Target, a DUF6916 domain-containing protein from Stakelama pacifica: MPEVQDYARAADQVFDVLLGDSSIAMTLVEIDKLSPHPGAMREAFSLIFRSESQLVLPQRTYSMRNRSIENAEPVGVFLVPIGRDAKGVRYQAVFN

Starting binder, an antibody Fv: VH: QVQLQQSGPGLVKPSQTLSLTCAISGDSISSSFYRANWIRQSPSRGLEWLGRIVIFDGTYNDYALSVKSRITINPDTSKNQFSLQLNSVTPEDTAVYYCARKTRGQPFYLAIWGQGTLVTVSS VL: DIQMTQSPSSLSASVGDRVTITCRASQTIIEGLAWYQQKPGKAPKLLIYAASSLESGVPSRFSGSGSGTDFTLTISSLQPEDFATYYCQQRLGPITFGQGTKVEIK

The two are predicted to dock like this:
């Protein structure tokens, strides 16, 4: 599981969201620290990804790969669409 | 409204260090997930991205390969500024230097630019 | 790094002309491309993002198109204030810019 520091280093980088034979590109545009739950063993954080496509992906776990990392292994990420505007669709991923 | 104001000397001698500062108004460098860039422009190479700083639970840098061995970008949170240092300059480093950043929450398109600083590297 | 090649390097046109500038990436870029306008003595100004979306406050005579490796900026009816140099920019990897296209008004 990538640490929050790995995502901080990936600021504004493009990730592929794998959809079988195709993919949608998303950019990591924001990271926020969250309050930990009772019993949490690590700092909780959320990521905001933005696609420039107007296609809204349903809430689901997707395989995501950082395009800027050569031979990156896909990581399962639960994405929630949280808004659409003229510049595309925003998605949130929360890590506990 | 976010604005970037540059400062620093316009003349640097060969082999010395070029040092520039970018002051931020309308935002805080200590704000969550702050990111900013240095870009330069010369007649021979056009617009050239030099590097960036990312501030989130620490400081992270990415530098262009062409300058990676000579460049440093640092924050100064007490002055709400960030800096560029480029070591061992030659006349080929003569350029207009810009600091720039994207609008928060948007894809990486540089919407906010400093006014530019011409730095001449000459004896 | 992804190289961005603009064509032409310069052009001259009259007020009212349709002007087309192209930008080619050395590999497929997924998130699209940005176009900037720069007037002498000024910082670049963002015109187009995501290949075809107009930045706020930019006149509707500017438009962008393209995908993959080939992109185009079009000025439908050139105005005197459009005398400037235009740059494309990719952001899939480390930022790189095209070499610029200087547009001169006859």
């Amino acid at each position: 599981m990538p640490e929050v520091q790995d995502y901080a280093r990936a600021a504004d980088q493009v990730f592929d969201v794998l959809l079988g034979d195709s993919s949608i590109a998303m950019t990591l545009v924001e990271i926020d620290k969250l309050s930990p739950h009772p019993g949490a063993m690590r700092e909780a954080f959320s990521l905001i990804f933005r696609s420039e496509s107007q296609l809204v992906l349903p809430q689901r776990t997707y395989s995501m790969r950082n395009r800027s990392i050569e031979n990156a292994e896909p990581v399962g990420v639960f994405l929630v669409p949280i808004g659409r505007d003229a510049k595309g669709v925003r998605y949130q991923a929360v890590f506990n | 409204q976010v604005q970037l104001q540059q400062s620093g000397p316009g003349l640097v001698k060969p082999s010395q260090t070029l040092s520039l500062t970018c002051a931020i108004s309308g935002d805080s460098i200590s704000s969550s997930f702050y990111r900013a860039n240095w870009i330069r422009q010369s007649p021979s190479r056009g617009l050239e991205w030099l590097g960036r700083i990312v501030i989130f639970d620490g400081t992270y840098n990415d530098y262009a390969l062409s300058v990676k061995s000579r460049i440093t970008i640092n924050p100064d949170t007490s002055k709400n500024q960030f800096s560029l240092q480029l070591n061992s300059v030659t006349p080929e480093d003569t350029a207009v230097y810009y600091c720039a950043r994207k609008t928060r929450g948007q894809p990486f398109y540089l919407a906010i630019w400093g006014q530019g600083t011409l730095v001449t590297v000459s004896s | 790094d992804i190289q961005m090649t603009q064509s032409p390097s310069s052009l001259s046109a009259s007020v009212g002309d349709r002007v087309t500038i192209t930008c080619r990436a050395s590999q497929t870029i997924i998130e699209g491309l940005a176009w900037y306008q720069q007037k002498p003595g000024k910082a670049p100004k963002l015109l187009i993002y995501a290949a075809s979306s107009l930045e706020s406050g930019v006149p509707s005579r500017f438009s962008g198109s393209g995908s993959g490796t080939d992109f185009t900026l079009t000025i439908s009816s050139l105005q005197p204030e459009d005398f400037a140099t235009y740059y494309c920019q990719q952001r899939l990897g480390p930022i790189t810019f095209g070499q610029g296209t200087k547009v001169e008004i006859k």

The site comprised the target's helical residues Val4, Gln5, Ala8 and Arg9, a strand surface including Asp12, Val14, Ala25, Thr27 to Lys33 and Arg50, and loop residues including Ala11, Glu52, Arg67 and Lys87. Target residues carry no prefix here, whereas H: and L: mark the antibody's heavy and light chains, each numbered sequentially and not by an antibody scheme. All structures and binding changes came from computational prediction, not from measurement. Each candidate was built on, and compared with, the best design up to that point, termed the parent.

H:p.Arg52Gln, in CDR-H2, made the modelled interaction far weaker. In the parent, the arginine formed a salt bridge with Asp12, lay against Ala11 and hydrogen-bonded to its backbone. Glutamine is shorter and uncharged, so it could not have supplied the same ion pair. The candidate could not be placed reliably on the target, which left its contacts unknown.

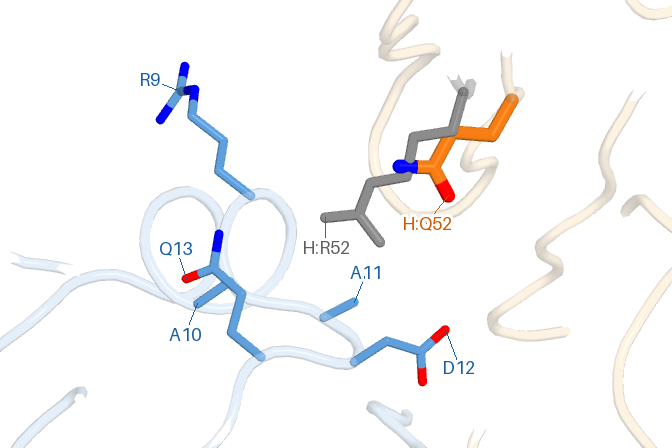
H:p.Arg52Gln beside Arg9 to Gln13, with the old side chain in gray, the new one in orange and target residues in blue. These views use one predicted model apiece and draw its polar contacts as dashes; only those that persist from model to model count as bonds in the text.

With H:p.Tyr60Ser, also in CDR-H2, computed binding went down sharply. The tyrosine had covered Gln5, Ala8 and Arg9 on the target helix, whereas serine made no consistent contact. H:Arg35 and H:Arg52 also lost their packing against Ala11, and H:Phe33 against Val29, suggesting that the large ring helped to seat neighbouring residues.

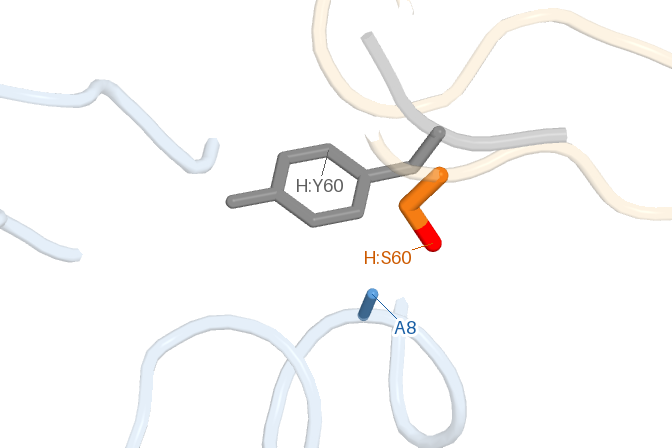
H:p.Tyr60Ser near Ala8, with the parent superposed on the candidate's pose.

The CDR-H3 substitution H:p.Gln106Ser was predicted to be harmless but offered no gain, and it was not retained. Glutamine had rested against Lys87 and hydrogen-bonded to it; the shorter serine only grazed Val29, Arg50 and Lys87. The bond to this flexible lysine therefore appeared to contribute little.

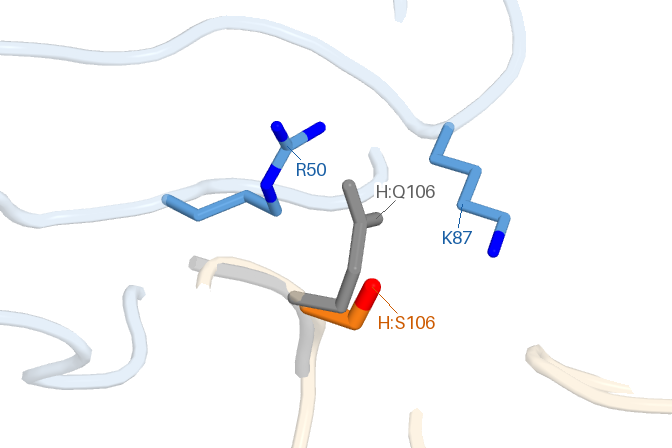
H:p.Gln106Ser with Arg50 and Lys87.

The modelled interface deteriorated greatly with H:p.Arg52Ser. Serine kept none of the arginine's contacts with Ala11 and Asp12. The surrounding network rearranged: H:Arg35 exchanged its hydrogen bond to the Val29 backbone for one to the Ala11 backbone, and H:Arg104 paired with Asp32. These new contacts evidently did not make up for a long cationic side chain at H:52.

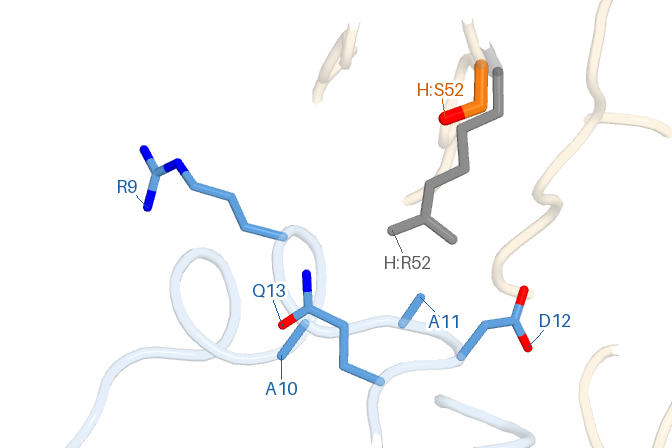
H:p.Arg52Ser beside the target segment from Arg9 to Gln13.

H:p.Tyr109Trp, in CDR-H3, was expected to hurt binding. The tyrosine had hydrogen-bonded to Glu52, which tryptophan hardly reached. The bulkier indole has no hydroxyl and carries its donor in a different place, which probably suited this carboxylate less well.

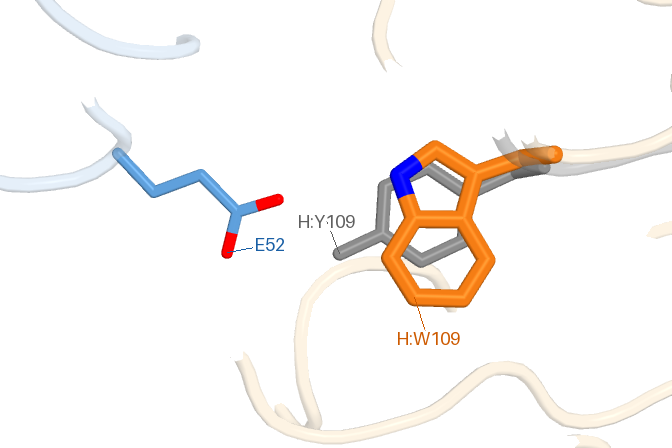
H:p.Tyr109Trp next to Glu52.

Computed binding went down with H:p.Arg52Lys. Lysine preserved the hydrogen bond to the Ala11 backbone, but lost the packing on that residue and the salt bridge with Asp12. The penalty was smaller than for glutamine or serine. A long, positive donor thus seemed to do part of the job, while arginine's broad guanidinium group could engage backbone and carboxylate together.

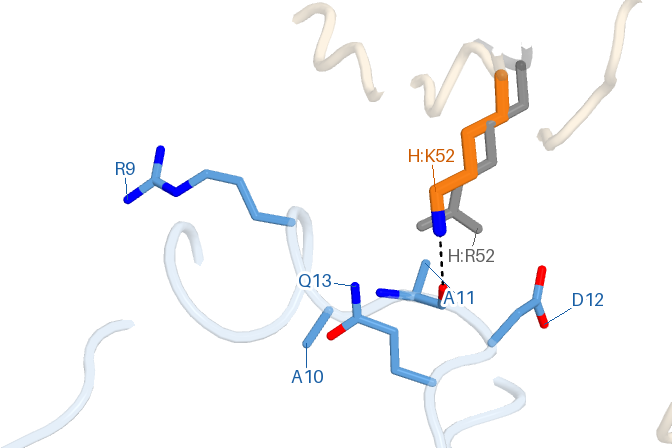
H:p.Arg52Lys with Ala11, Asp12 and their neighbours.

L:p.Gly32Phe, in CDR-L1, made the modelled interaction stronger, and this candidate became the parent. Glycine had been only marginally in contact with Glu52. The phenyl ring lay against Val14, Ala25 and Glu52, while the adjacent L:Glu31 ceased to pack against Glu52. The gain plausibly came from covering a small nonpolar patch on the strands that glycine had left open.

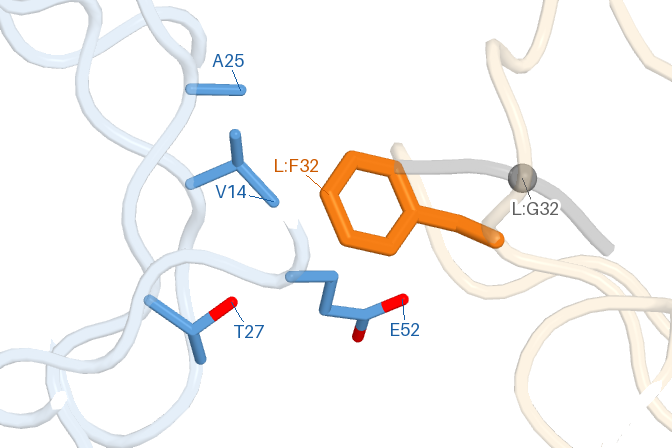
L:p.Gly32Phe among Val14, Ala25, Thr27 and Glu52.

At the same position, L:p.Phe32His was predicted to be harmful, so phenylalanine stayed. Close packing gave way to glancing contacts with Val14, Ala25, Thr27 and Glu52. Histidine is smaller and more polar, and together with the glycine comparison this suggested that the patch favored a large hydrophobic ring.

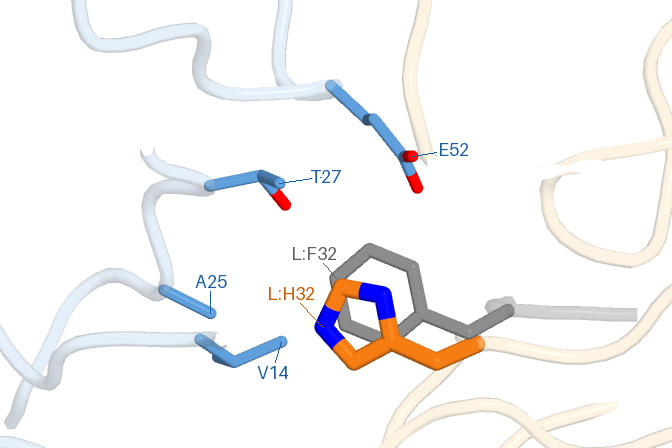
L:p.Phe32His among Val14, Ala25, Thr27 and Glu52.

H:p.Tyr60Asn caused a large drop in computed binding. Where tyrosine had spanned Gln5, Ala8 and Arg9, asparagine reached only Ala8. Contacts in CDR-H1 shifted too, with H:Phe33 leaving Ala11, Val29 and Glu30, and H:Tyr34 engaging Glu30 and Ile31. As with serine, a small polar side chain seemed unable to hold the heavy chain in its original position against the helix.

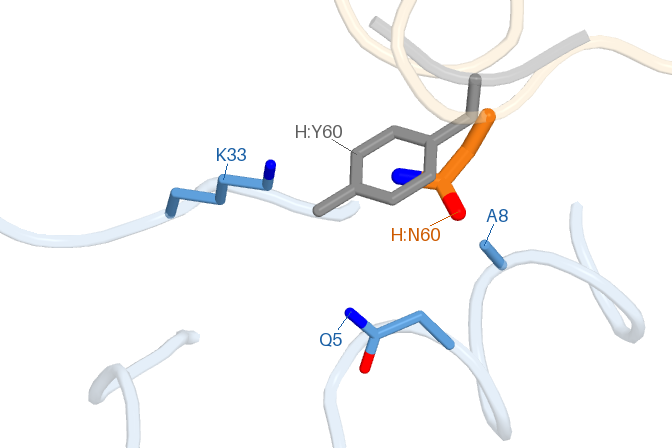
H:p.Tyr60Asn with Gln5, Ala8 and Lys33, the parent being superposed on the candidate's pose.

H:p.Asp57Leu, in CDR-H2, left the modelled interaction about as strong as before and was not carried forward. Aspartate had contacted Lys33 and formed a salt bridge with it; leucine lay against Val4 instead. Either the ion pair was worth little or the new hydrophobic contact offset its loss.

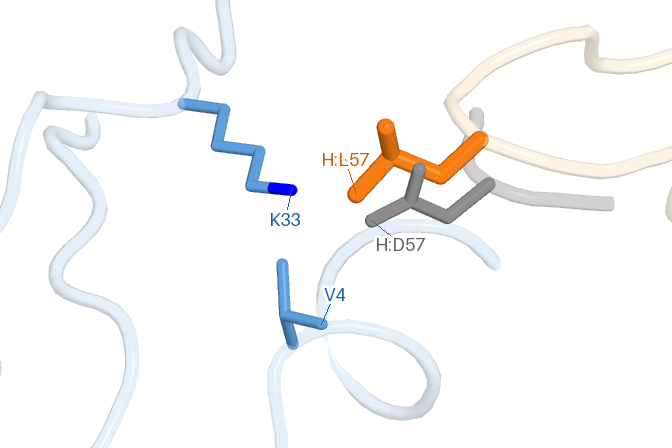
H:p.Asp57Leu with Val4 and Lys33.

The modelled interface deteriorated with H:p.Gly105Pro in CDR-H3. The glycine backbone had hydrogen-bonded to Glu30, whereas proline merely brushed Arg50. The salt bridge from H:Arg35 to Glu30 also disappeared. Proline lacks an amide hydrogen and restricts backbone geometry, and either property could have disturbed the arrangement around Glu30.

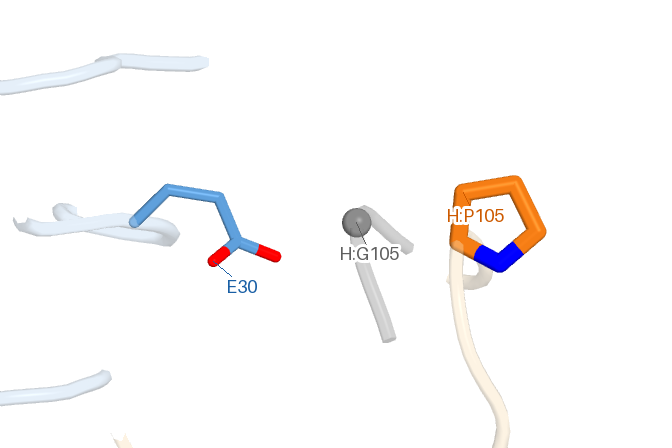
H:p.Gly105Pro next to Glu30.

In CDR-H1, H:p.Arg35Gln was expected to hurt binding. The arginine had formed salt bridges with both Asp12 and Glu30 and a hydrogen bond to the Val29 backbone. Glutamine offered only a hydrogen bond to Asp12, and the bond from H:Gly105 to Glu30 was lost as well. Linking these acidic residues probably required the length and charge that glutamine lacked.

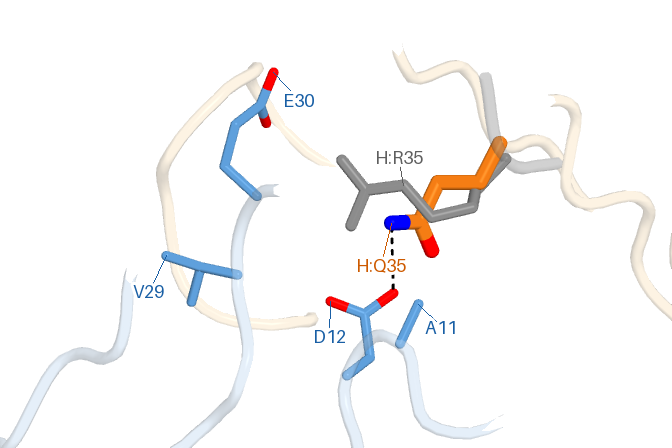
H:p.Arg35Gln with Ala11, Asp12, Val29 and Glu30.

Computed binding went up with H:p.Phe108Pro in CDR-H3, and the substitution joined L:Phe32 in the parent. Phenylalanine had rested against Asp12; proline kept that contact and also reached Thr27. The compact ring may have fitted the strand surface more closely or steadied the loop, although the contacts could not distinguish these explanations.

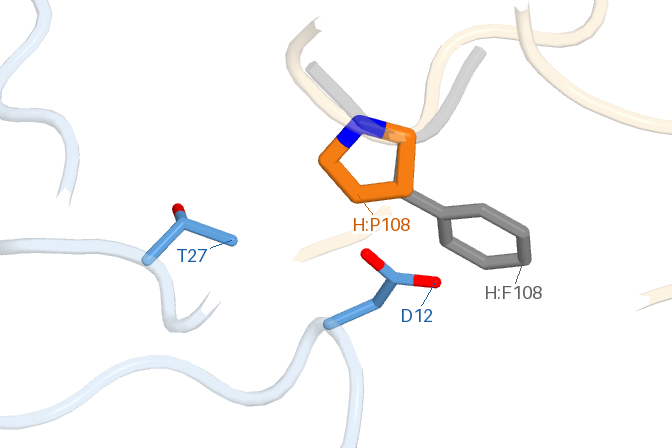
H:p.Phe108Pro with Asp12 and Thr27.

H:p.Ser32Asp, in CDR-H1, was predicted to be neutral, and serine was kept. The serine had no persistent partner in this parent, and aspartate only skimmed Lys33. A negative charge near the lysine produced no salt bridge, consistent with the lack of benefit.

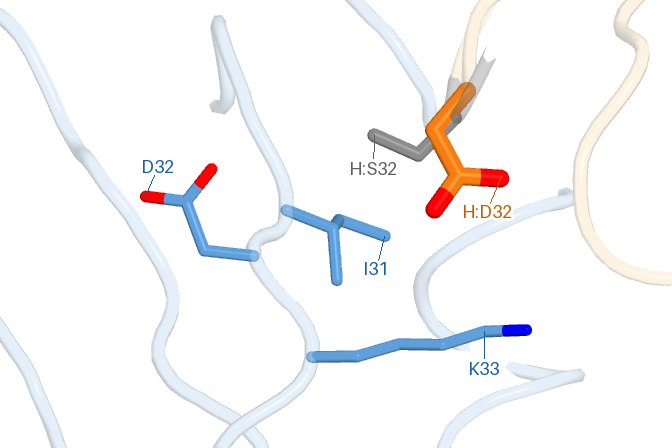
H:p.Ser32Asp near target residues Ile31, Asp32 and Lys33.

H:p.Thr103Glu, L:p.Ile30Leu and L:p.Arg91Tyr were introduced together; the modelled interface improved, and all three passed into the parent. In CDR-H3, glutamate formed a salt bridge with Lys87 where threonine had made no stable contact. In CDR-L1, leucine remained at the fringe of Ala25 and Arg67, as isoleucine had been. In CDR-L3, arginine's contacts with Thr27 and salt bridge with Glu52 were replaced by a tyrosine that lay against Glu52 and hydrogen-bonded to it.

Elsewhere, salt bridges from H:Arg52 to Asp12 and from H:Arg104 to Glu30 were gained relative to the preceding parent, while hydrogen bonds to the Arg9 and Val29 backbones were lost. No substitution was examined alone, so the benefit could not be assigned to any one of them.

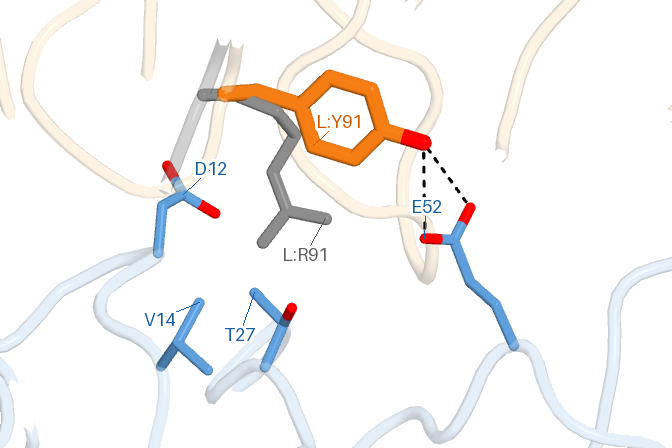
L:p.Arg91Tyr with Asp12, Val14, Thr27 and Glu52.

Computed binding was essentially unchanged by H:p.Phe33Leu in CDR-H1, which was not adopted. Leucine retained the ring's contacts with Ala11, Glu30 and Ile31 but not Val29, and H:Ser32 lost a hydrogen bond to the Ile31 backbone. A smaller, aliphatic side chain apparently covered enough of this surface.

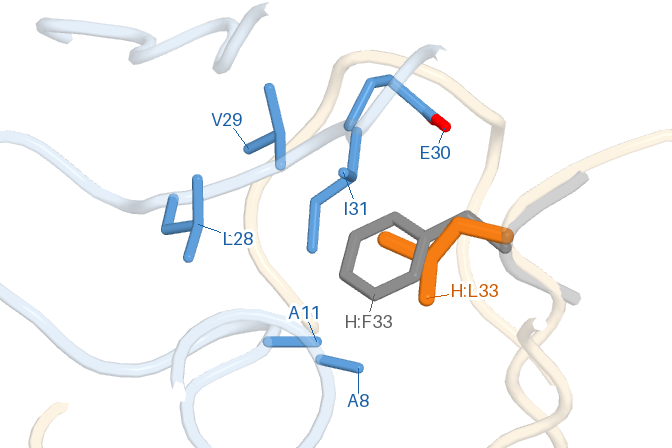
H:p.Phe33Leu with Ala8, Ala11 and Leu28 to Ile31.

H:p.Phe33Trp was expected neither to help nor to hurt, and the parent stood. Tryptophan kept the phenylalanine's contacts, extended to Ala8 and Leu28, and hydrogen-bonded to the Ala8 backbone. However, H:Val54 came away from Ala11 and H:Arg104 lost its salt bridge with Glu30. Local gains may have been cancelled by these losses, at a position that tolerated hydrophobic residues of quite different sizes.

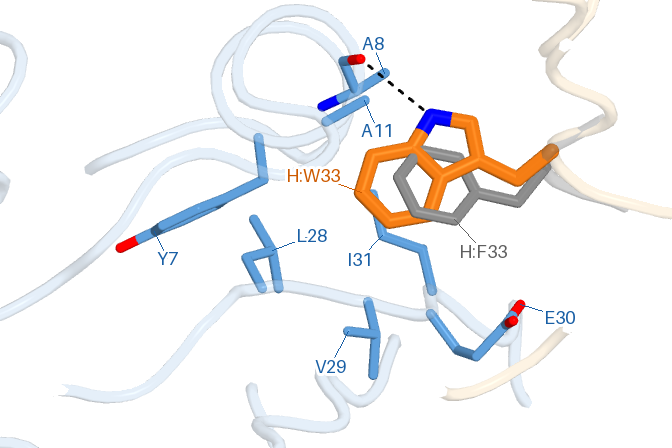
H:p.Phe33Trp with Tyr7, Ala8, Ala11 and Leu28 to Ile31.

H:p.Tyr60Asn, H:p.Arg104Asn and L:p.Tyr91Asp were introduced together, and the modelled interaction became far weaker. In the parent, H:Tyr60 covered Ala8 and Arg9, H:Arg104 paired with Glu30, and L:Tyr91 engaged Glu52. No dependable pose was obtained for the candidate, so new contacts could not be described. The H:60 substitution had been very damaging alone in an earlier parent and may have sufficed. Removing a positive charge near Glu30 and adding a negative one near Glu52 could have contributed, but neither change was isolated.

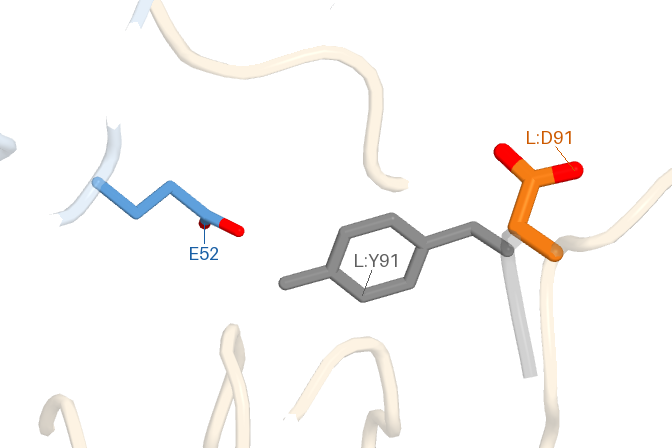
L:p.Tyr91Asp near Glu52, with the candidate superposed on the parent's pose.

The best design overall carried H:p.Thr103Glu, H:p.Phe108Pro, L:p.Ile30Leu, L:p.Gly32Phe and L:p.Arg91Tyr. Its computed binding was far better than that of the starting Fv, and its interface was predicted with confidence.

Final binder: VH: QVQLQQSGPGLVKPSQTLSLTCAISGDSISSSFYRANWIRQSPSRGLEWLGRIVIFDGTYNDYALSVKSRITINPDTSKNQFSLQLNSVTPEDTAVYYCARKERGQPPYLAIWGQGTLVTVSS VL: DIQMTQSPSSLSASVGDRVTITCRASQTILEFLAWYQQKPGKAPKLLIYAASSLESGVPSRFSGSGSGTDFTLTISSLQPEDFATYYCQQYLGPITFGQGTKVEIK

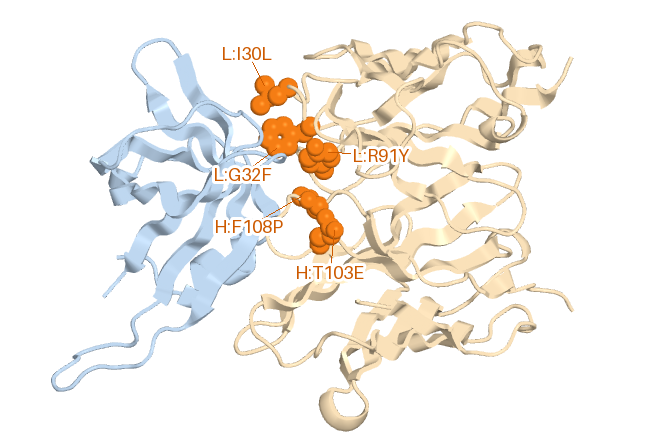
The final complex, with the target in pale blue, the binder in pale orange and side chains that differ from the start as orange spheres.

Taken together, the predictions favored a binder that met the target's acidic residues with arginines and flanked them with aromatic packing. H:Arg35 linked Asp12 and Glu30, and H:Arg52 engaged Asp12 and the Ala11 backbone. H:Tyr60 supplied a broad ring for the helix, and L:Phe32 a hydrophobic one for Val14 and Ala25. In CDR-H3, the preferred residues were glycine at H:105, whose backbone bonded to Glu30, proline at H:108, and tyrosine over tryptophan at H:109. Glutamate at H:103 facing Lys87, tyrosine at L:91 facing Glu52 and leucine at L:30 were supported only as a set.

The predictions allowed leucine, phenylalanine or tryptophan at H:33 and were indifferent to the substitutions tried at H:32, H:57 and H:106. They argued against shorter neutral residues at H:35 or H:52, even lysine at H:52, small polar residues at H:60, proline at H:105, and glycine or histidine at L:32.